The target is the ribosomal silencing factor RsfS from Bacillota: MEDKVQLIVKACEDKIGKDIKIIELEKGRAIADYFIIVTGNTPNQTQAIADEVEKVAMENEIEVFSKEGYRDGNWILVDLGDIILHVFTPEFREYYDLERLWSK

The starting binder is a nanobody: QVQLVESGGGLVQAGGTLKLSCAASGSTFGIRYMAWYRQAPGKQRELVASIFRDVLTNYADSVKGRFTISKDNAENTLYLRMNSLKPEDTAVYYCKALRFSGDSIYEYWGQGTQVTVSS

Backbone model:
Amino acid sequence: MEDKVQLIVKACEDKIGKDIKIIELEKGRAIADYFIIVTGNTPNQTQAIADEVEKVAMENEIEVFSKEGYRDGNWILVDLGDIILHVFTPEFREYYDLERLWSK
Amino acid sequence: QVQLVESGGGLVQAGGTLKLSCAASGSTFGIRYMAWYRQAPGKQRELVASIFRDVLTNYADSVKGRFTISKDNAENTLYLRMNSLKPEDTAVYYCKALRFSGDSIYEYWGQGTQVTVSS
Repeated sequence: MEDKVQLIVKACEDKIGKDIKIIELEKGRAIADYFIIVTGNTPNQTQAIADEVEKVAMENEIEVFSKEGYRDGNWILVDLGDIILHVFTPEFREYYDLERLWSK
Repeated sequence: QVQLVESGGGLVQAGGTLKLSCAASGSTFGIRYMAWYRQAPGKQRELVASIFRDVLTNYADSVKGRFTISKDNAENTLYLRMNSLKPEDTAVYYCKALRFSGDSIYEYWGQGTQVTVSS
């Protein structure tokens, strides 16, 4: 699990993803074990991050169940099963503020 | 399309309890985020509480410990249980949902329900 998380984080970094946050979710009620949250400065960059993650996942036999919000690019959800990747533009990340509210 | 209908508002004395409901209908598959917002007269609409994928809950500082957000997936209904109500909680309360599709995120709002807390 930690190896899978780090693989996805590296894919985000390779596409210059910023402010990467890993949130471990509580077992038993969660749809996943982890959220990974990353910022791309533009919708094109968020798409590039999501594309690289999908590519790396396929290369490592990690199933991609869905990729939602891709065309808009303001908030992309990539469902990797036990990991959910959130790729935000800065304005959407600040507005929805998942990591700040979760950490408190 | 998604339709959101709030109910459960009303007049209550300070210290009282209310439970708001927001029934979602229509194309509800793909709703990943739901939230309660409120707007008092002369103020901007503010986030009260949110829930992502039925598990990740968030609360405004002003309501932490007093309000509880929850969702019933069988009924497609979002709830806000409001305890220890204060006059400053007086506002129109709105339900918000985000529906995620393969291409886009669609935002939906309810019409609102009035909550009035008398001292």

Both chains are numbered sequentially, without an antibody numbering scheme. The site on RsfS spans a sheet face carrying F35, E68, W75, L77 and H86, the adjoining loop from G69 to D72, and helical residues including Y95, Y96, L101 and W102. The binder's CDR2 rests on the sheet, CDR3 runs along the loop, and CDR1 reaches E68, L77 and Y96. Nothing here is measured: all structures and binding effects are computational predictions. Each variant mutates the binder and is compared with the parent sequence, the best design so far.

## Variant 1: position 56

The mutation is L to D at position 56, where the CDR2 leucine packs against the target's F35 and W102. Predicted binding is much weaker, and the complex cannot be modelled with confidence. A carboxylate probably pays heavily for shedding water beside these aromatic rings.

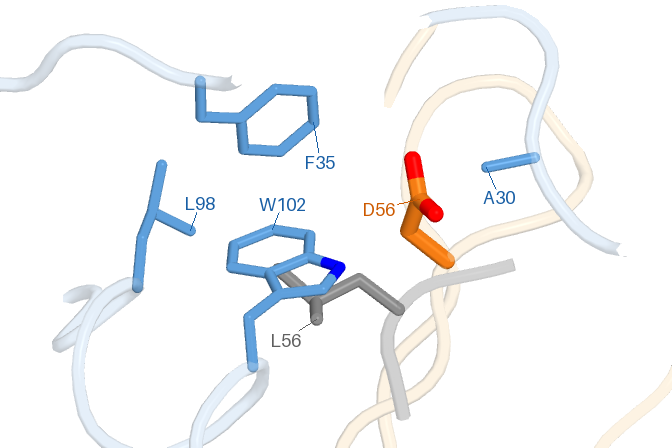
L to D at position 56 near target F35, L98 and W102, with the old side chain gray, the new one orange and target residues blue. Dashes in these pictures mark polar contacts in a single prediction; the text follows the consensus of the predictions, so the two can differ.

## Variant 2: position 101

Next is S to I at position 101 in CDR3, whose backbone hydrogen-bonds to that of target G69. The result is a large predicted loss, with no reliable pose. Since the original contact uses only backbone, the bulky, β-branched isoleucine may be disturbing the loop's shape.

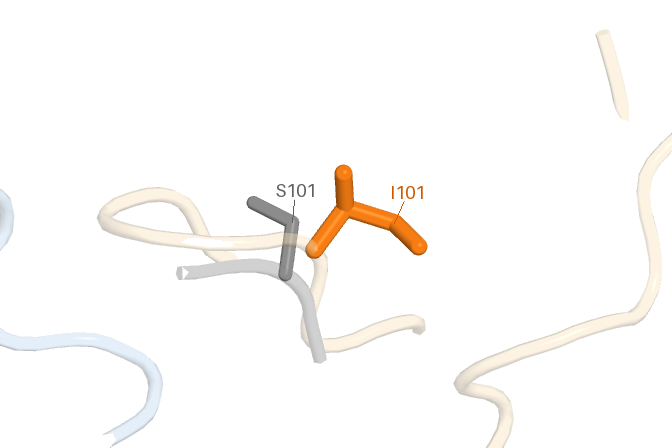
S to I at position 101, with no target residue close enough to draw.

## Variant 3: position 103

This variant has D to G at position 103. The aspartate packs on target R71 and forms backbone hydrogen bonds with R71 and D72. The modelled interface improves, and this becomes the parent sequence. Glycine gives up the packing but keeps the backbone bonds, while binder S104 gains a hydrogen bond to R71. Extra backbone freedom plausibly lets CDR3 settle against the target loop.

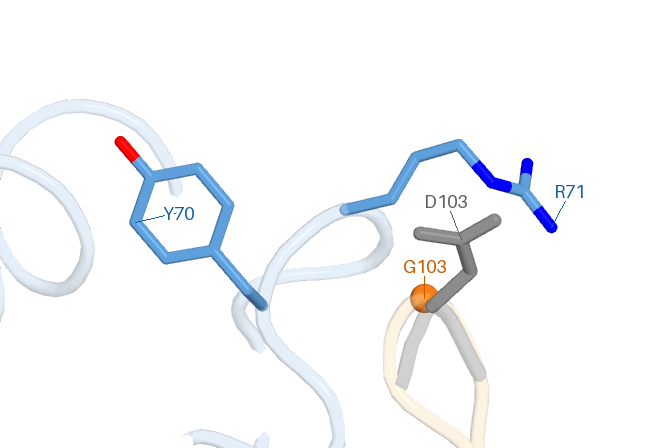
D to G at position 103, beside target Y70 and R71.

## Variant 4: positions 100 and 106

F to R at position 100 comes with Y to F at position 106. The phenylalanine lies against target E68, W75 and L77, whereas the tyrosine only grazes R71. Predicted affinity is far lower, and the binder's placement becomes uncertain. Putting a charge on the W75 and L77 patch is the likelier cause, though the mutations are not separated.

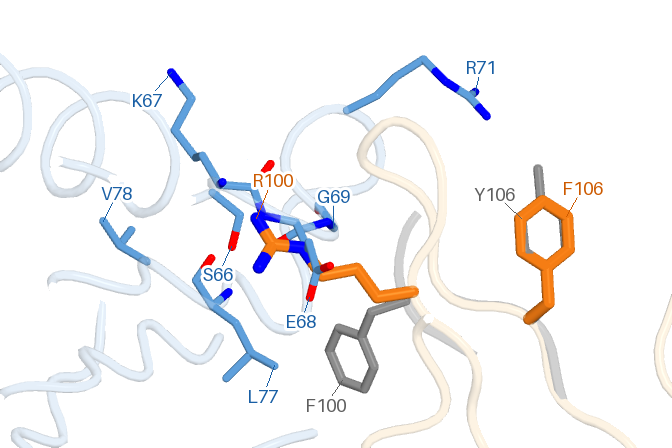
F to R at position 100 and Y to F at position 106, laid onto the parent's pose near target E68, G69, R71 and L77.

## Variant 5: positions 32 and 33

CDR1 receives R to D at position 32 and Y to W at position 33. The arginine forms a salt bridge with target E68 and packs on L77; the tyrosine packs on target Y96. Together they are predicted to diminish binding. The tryptophan adds contact with target W75, but the aspartate loses the salt bridge and scarcely reaches L77, and CDR3's backbone bonds to target G69 and Y70 disappear. An acid facing E68 may outweigh any benefit of the larger ring.

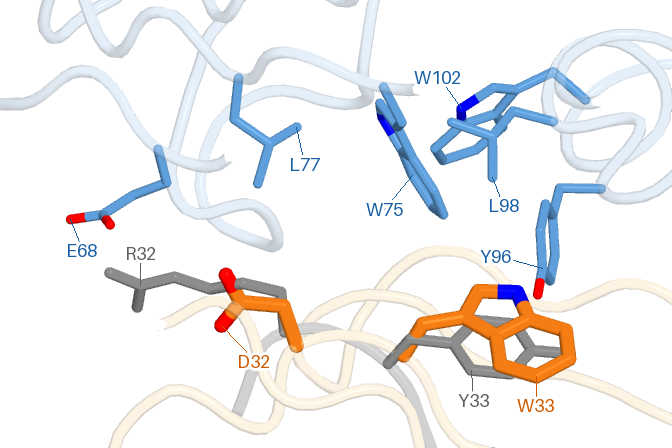
R to D at position 32 and Y to W at position 33, with target E68, W75, L77 and Y96.

## Variant 6: position 104

Here we have S to Y at position 104, where the serine hydrogen-bonds to target R71 and D72. This gives a predicted gain and is carried forward. The tyrosine keeps a hydrogen bond to R71 and packs on both residues, probably helped by the broad surface a ring offers an arginine.

Other contacts shift too. Binder S101 and G102 lose their backbone bonds to target G69 and Y70, and G103 takes over the bond to Y70. Binder F100 now touches target G69, and binder V55 meets target I31.

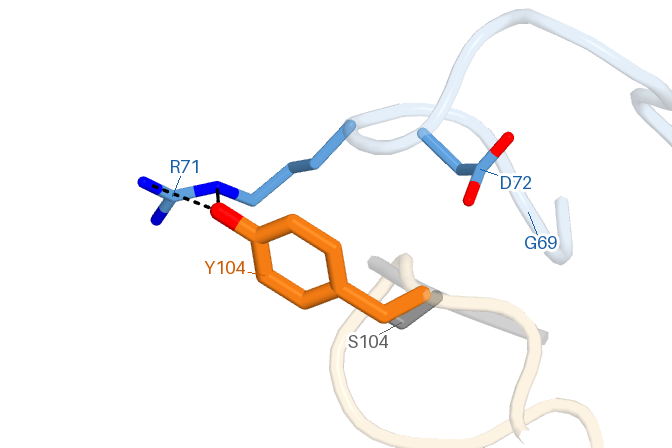
S to Y at position 104, next to target G69, R71 and D72.

## Variant 7: positions 33 and 53

Y to L at position 33 is paired with R to S at position 53. The tyrosine contacts target Y96, and the arginine packs on target I31 and forms a salt bridge with D79. The modelled interface deteriorates sharply. Both replacements keep their packing partners, but the salt bridge is gone. That is a plausible cause, although losing the aromatic ring could also contribute.

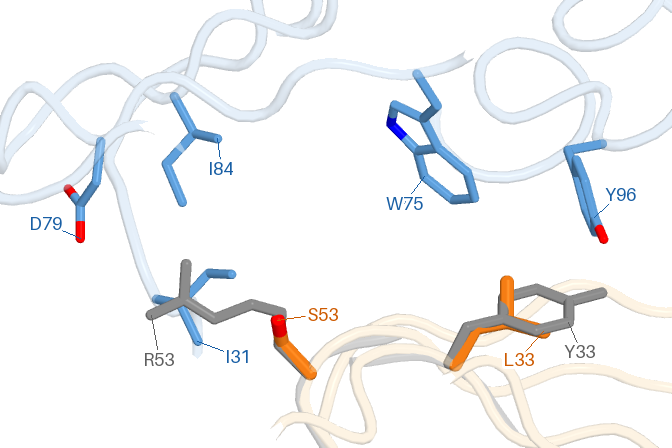
Y to L at position 33 and R to S at position 53, with target I31, D79 and Y96.

## Variant 8: position 101

The mutation is S to A at position 101, which in this parent has no lasting contact with the target. Predicted binding is essentially unchanged, and the parent is retained. Alanine makes no steady contact either, suggesting that the hydroxyl is dispensable and a small residue suffices.

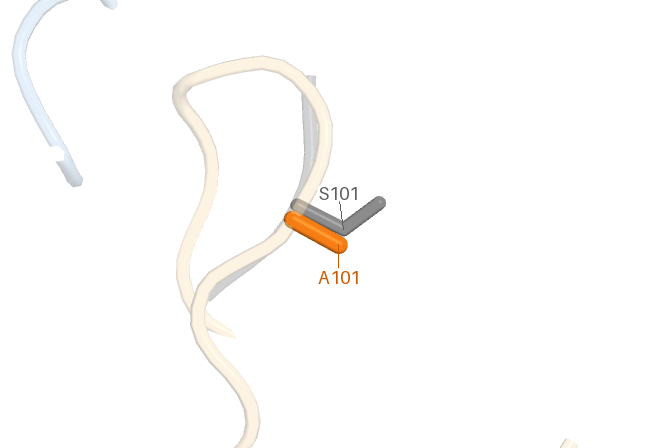
S to A at position 101, with no target residue near enough to show.

## Variant 9: position 105

I to E at position 105 replaces a side chain that packs on target D72 and W75. A large predicted loss follows, and no dependable pose emerges. Glutamate likely spoils the hydrophobic contact with W75 while bringing like charge close to D72.

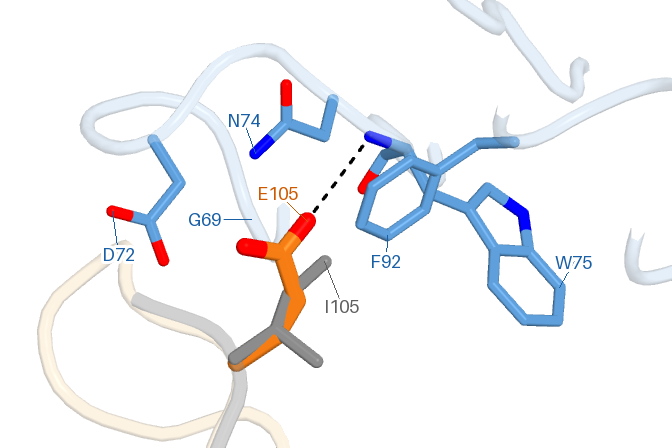
I to E at position 105, near target D72, W75 and F92.

## Variant 10: position 100

With F to L at position 100, the residue in question sits against target E68, G69, W75 and L77. Predicted binding is far weaker, and the model cannot place the binder confidently. Leucine is still hydrophobic, so the pocket seems to need the size or flatness of the ring.

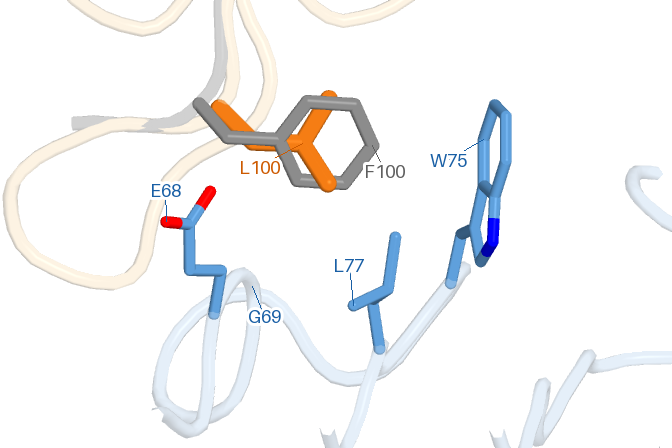
F to L at position 100, among target E68, G69, W75 and L77.

## Variant 11: position 103

G to T at position 103 alters the residue whose backbone bonds to target Y70, R71 and D72. Predicted affinity is lower. Threonine packs on R71 but loses the Y70 bond. Binder S101 and G102 resume their earlier backbone bonds, and the contacts of binder V55 and F100 with target I31 and G69, respectively, vanish. As with aspartate, a side chain here appears to favor a less productive loop arrangement.

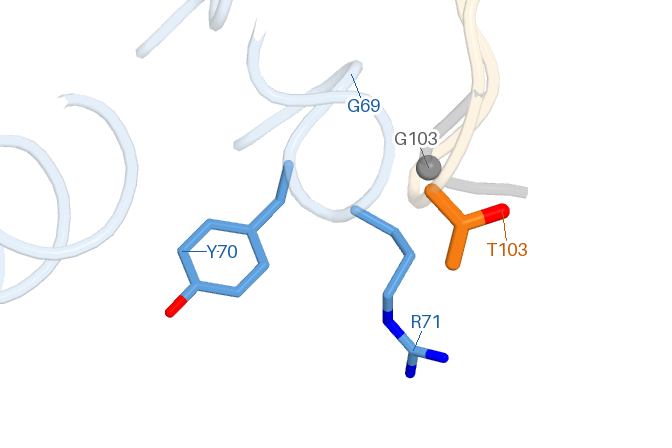
G to T at position 103, alongside target G69, Y70 and R71.

## Variant 12: position 105

I to R at position 105 again changes the residue resting on target D72 and W75. It is predicted to diminish binding greatly. The arginine makes a backbone hydrogen bond to D72 and packs on target F92 instead of W75, while binder R32 leaves target L77. With either charge faring badly, nonpolar packing on W75 is probably what matters.

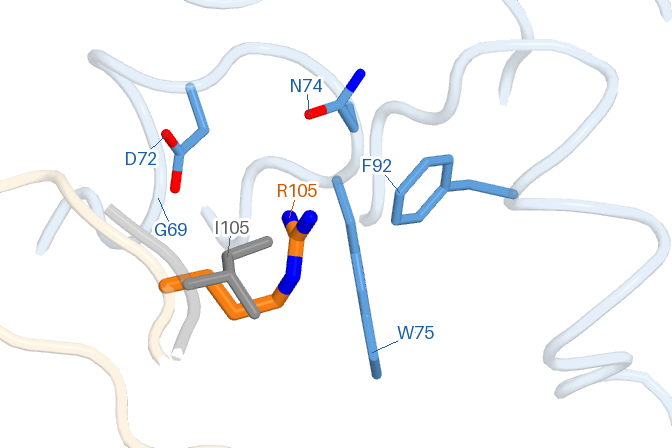
I to R at position 105, with target D72, W75 and F92.

## Variant 13: positions 32 and 104

This variant combines R to K at position 32 with Y to I at position 104. The arginine engages target E68 and L77; the tyrosine hydrogen-bonds to target R71 and packs on R71 and D72. There is a large predicted loss. Lysine preserves the salt bridge and packing, whereas isoleucine retains only packing on R71. The binder also loses V55's contact with target I31 and G103's bond to target Y70. This points toward position 104 without isolating it.

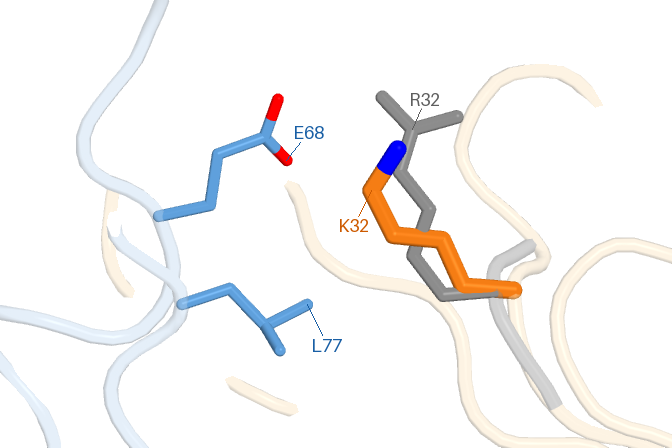
R to K at position 32, beside target E68 and L77.

## Variant 14: position 105

I to A at position 105 shortens the side chain lying on target D72 and W75. Predicted affinity falls steeply, with no trustworthy pose. Alanine adds no charge, so the missing nonpolar bulk itself appears costly.

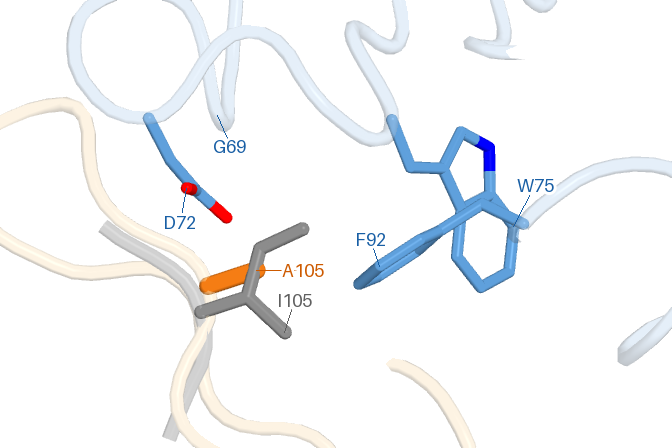
I to A at position 105, near target D72, W75 and F92.

## Variant 15: positions 52 and 58

F to Y at position 52 accompanies N to W at position 58. The phenylalanine nests among target I31, F35, W75, L77 and H86, and the asparagine touches target L101. The modelled interface deteriorates badly. Tyrosine exchanges I31 and L77 for the target's L98, tryptophan packs on target R100 and L101, and binder R32 loses target L77. Either a hydroxyl in a largely nonpolar pocket or added bulk against the helix could be displacing the binder.

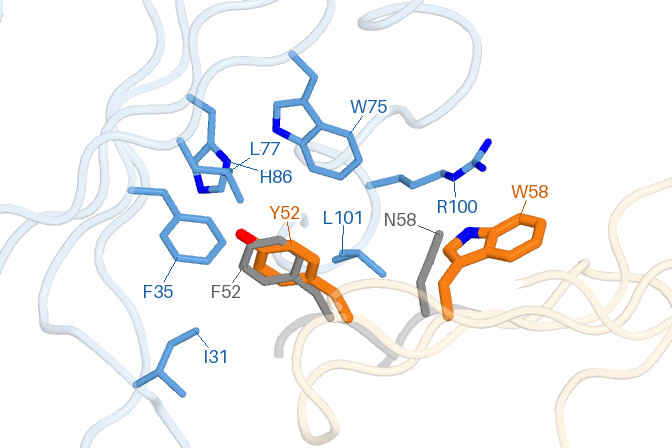
F to Y at position 52 and N to W at position 58, with target F35, W75, H86, R100 and L101.

## Variant 16: positions 32 and 105

The mutations are R to Q at position 32 and I to Q at position 105. The arginine pairs with target E68 and packs on L77, while the isoleucine contacts target D72 and W75. Predicted binding is much weaker. Binder Q32 keeps L77 but loses the salt bridge; Q105 still touches W75 and makes a backbone hydrogen bond to D72. Both the lost charge pair and a more polar partner for W75 may contribute.

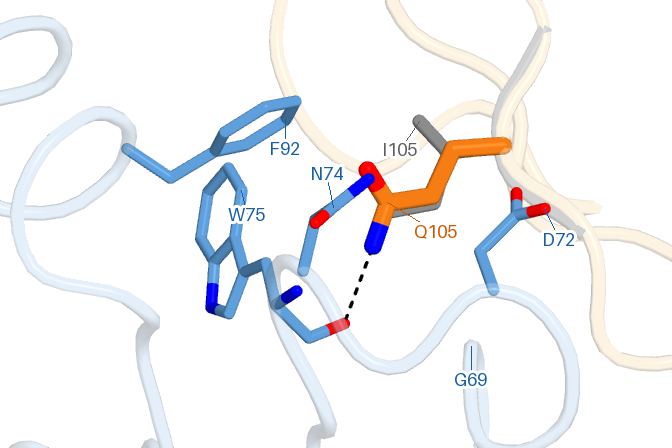
I to Q at position 105, next to target D72, W75 and F92.

## Variant 17: positions 55 and 100

V to A at position 55 joins F to M at position 100. The valine touches target I31, and the phenylalanine covers target E68, G69, W75 and L77. Predicted affinity is far lower, and the pose is unresolved. Given the leucine result, losing the ring could be enough, but the valine's share is unknown.

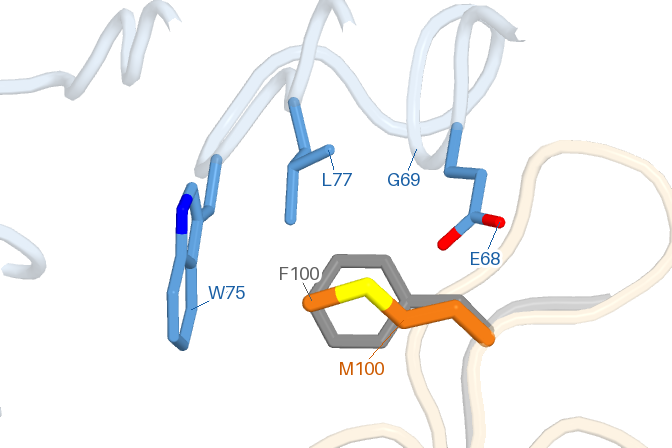
F to M at position 100, with target E68, G69, W75 and L77.

## Variant 18: positions 58 and 101

N to G at position 58 comes with S to A at position 101. The asparagine packs on target L101, and the serine has no persistent partner. The pair is predicted to boost binding and is kept. Glycine only brushes target L101 and W102, and alanine remains without steady contact. Because the alanine alone was neutral in this parent, the gain probably comes from glycine. Its sparse contacts do not explain why, though it may relieve crowding against the helix.

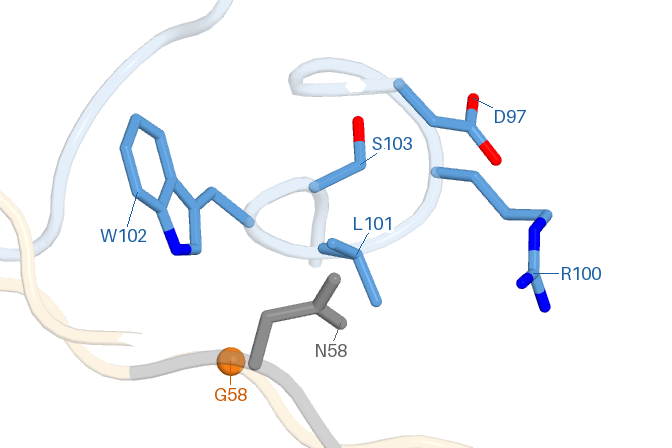
N to G at position 58, near target R100, L101 and W102.

## The resulting design

Variant 18 is the best overall: QVQLVESGGGLVQAGGTLKLSCAASGSTFGIRYMAWYRQAPGKQRELVASIFRDVLTGYADSVKGRFTISKDNAENTLYLRMNSLKPEDTAVYYCKALRFAGGYIYEYWGQGTQVTVSS

It carries N to G at position 58, S to A at position 101, D to G at position 103 and S to Y at position 104. Its interface is confidently modelled, and predicted binding is much stronger than at the start.

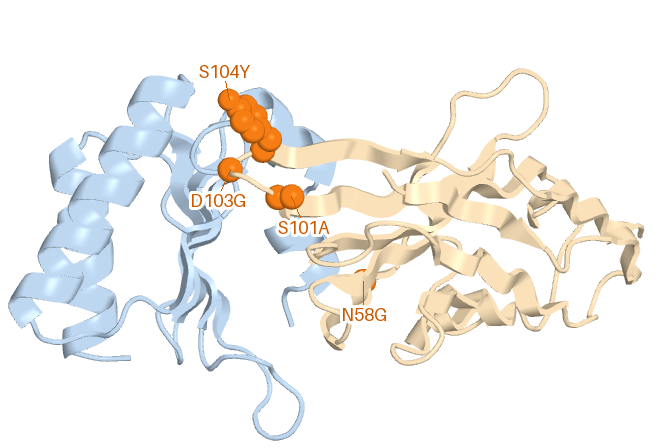
The final complex, with the target pale blue, the binder pale orange and side chains that differ from the start as orange spheres.

## What RsfS wants from a binder

The predictions favor a nonpolar core around target F35, W75 and L77, supplied by binder F52, L56, F100 and I105. Position 100 appears to need an aromatic ring, 105 a substantial aliphatic side chain, and 56 a hydrophobic one.

Along the target's G69 to D72 loop, they favor glycine at binder position 103 for backbone pairing, tyrosine at 104 against R71, and a small residue at 101. Glycine is also preferred at 58, facing the helix.

Around the rim, the final model pairs binder R32, R53 and D61 with target E68, D79 and R100, respectively. Binder Y33, Y37 and K96 engage target Y95 and Y96, and binder L47 packs on target L101. These look worth preserving, although none was mutated alone.

The predictions argue against charging or shrinking the core side chains, adding β-branched residues at 101 or 103, and giving up the salt bridges to target E68 and D79.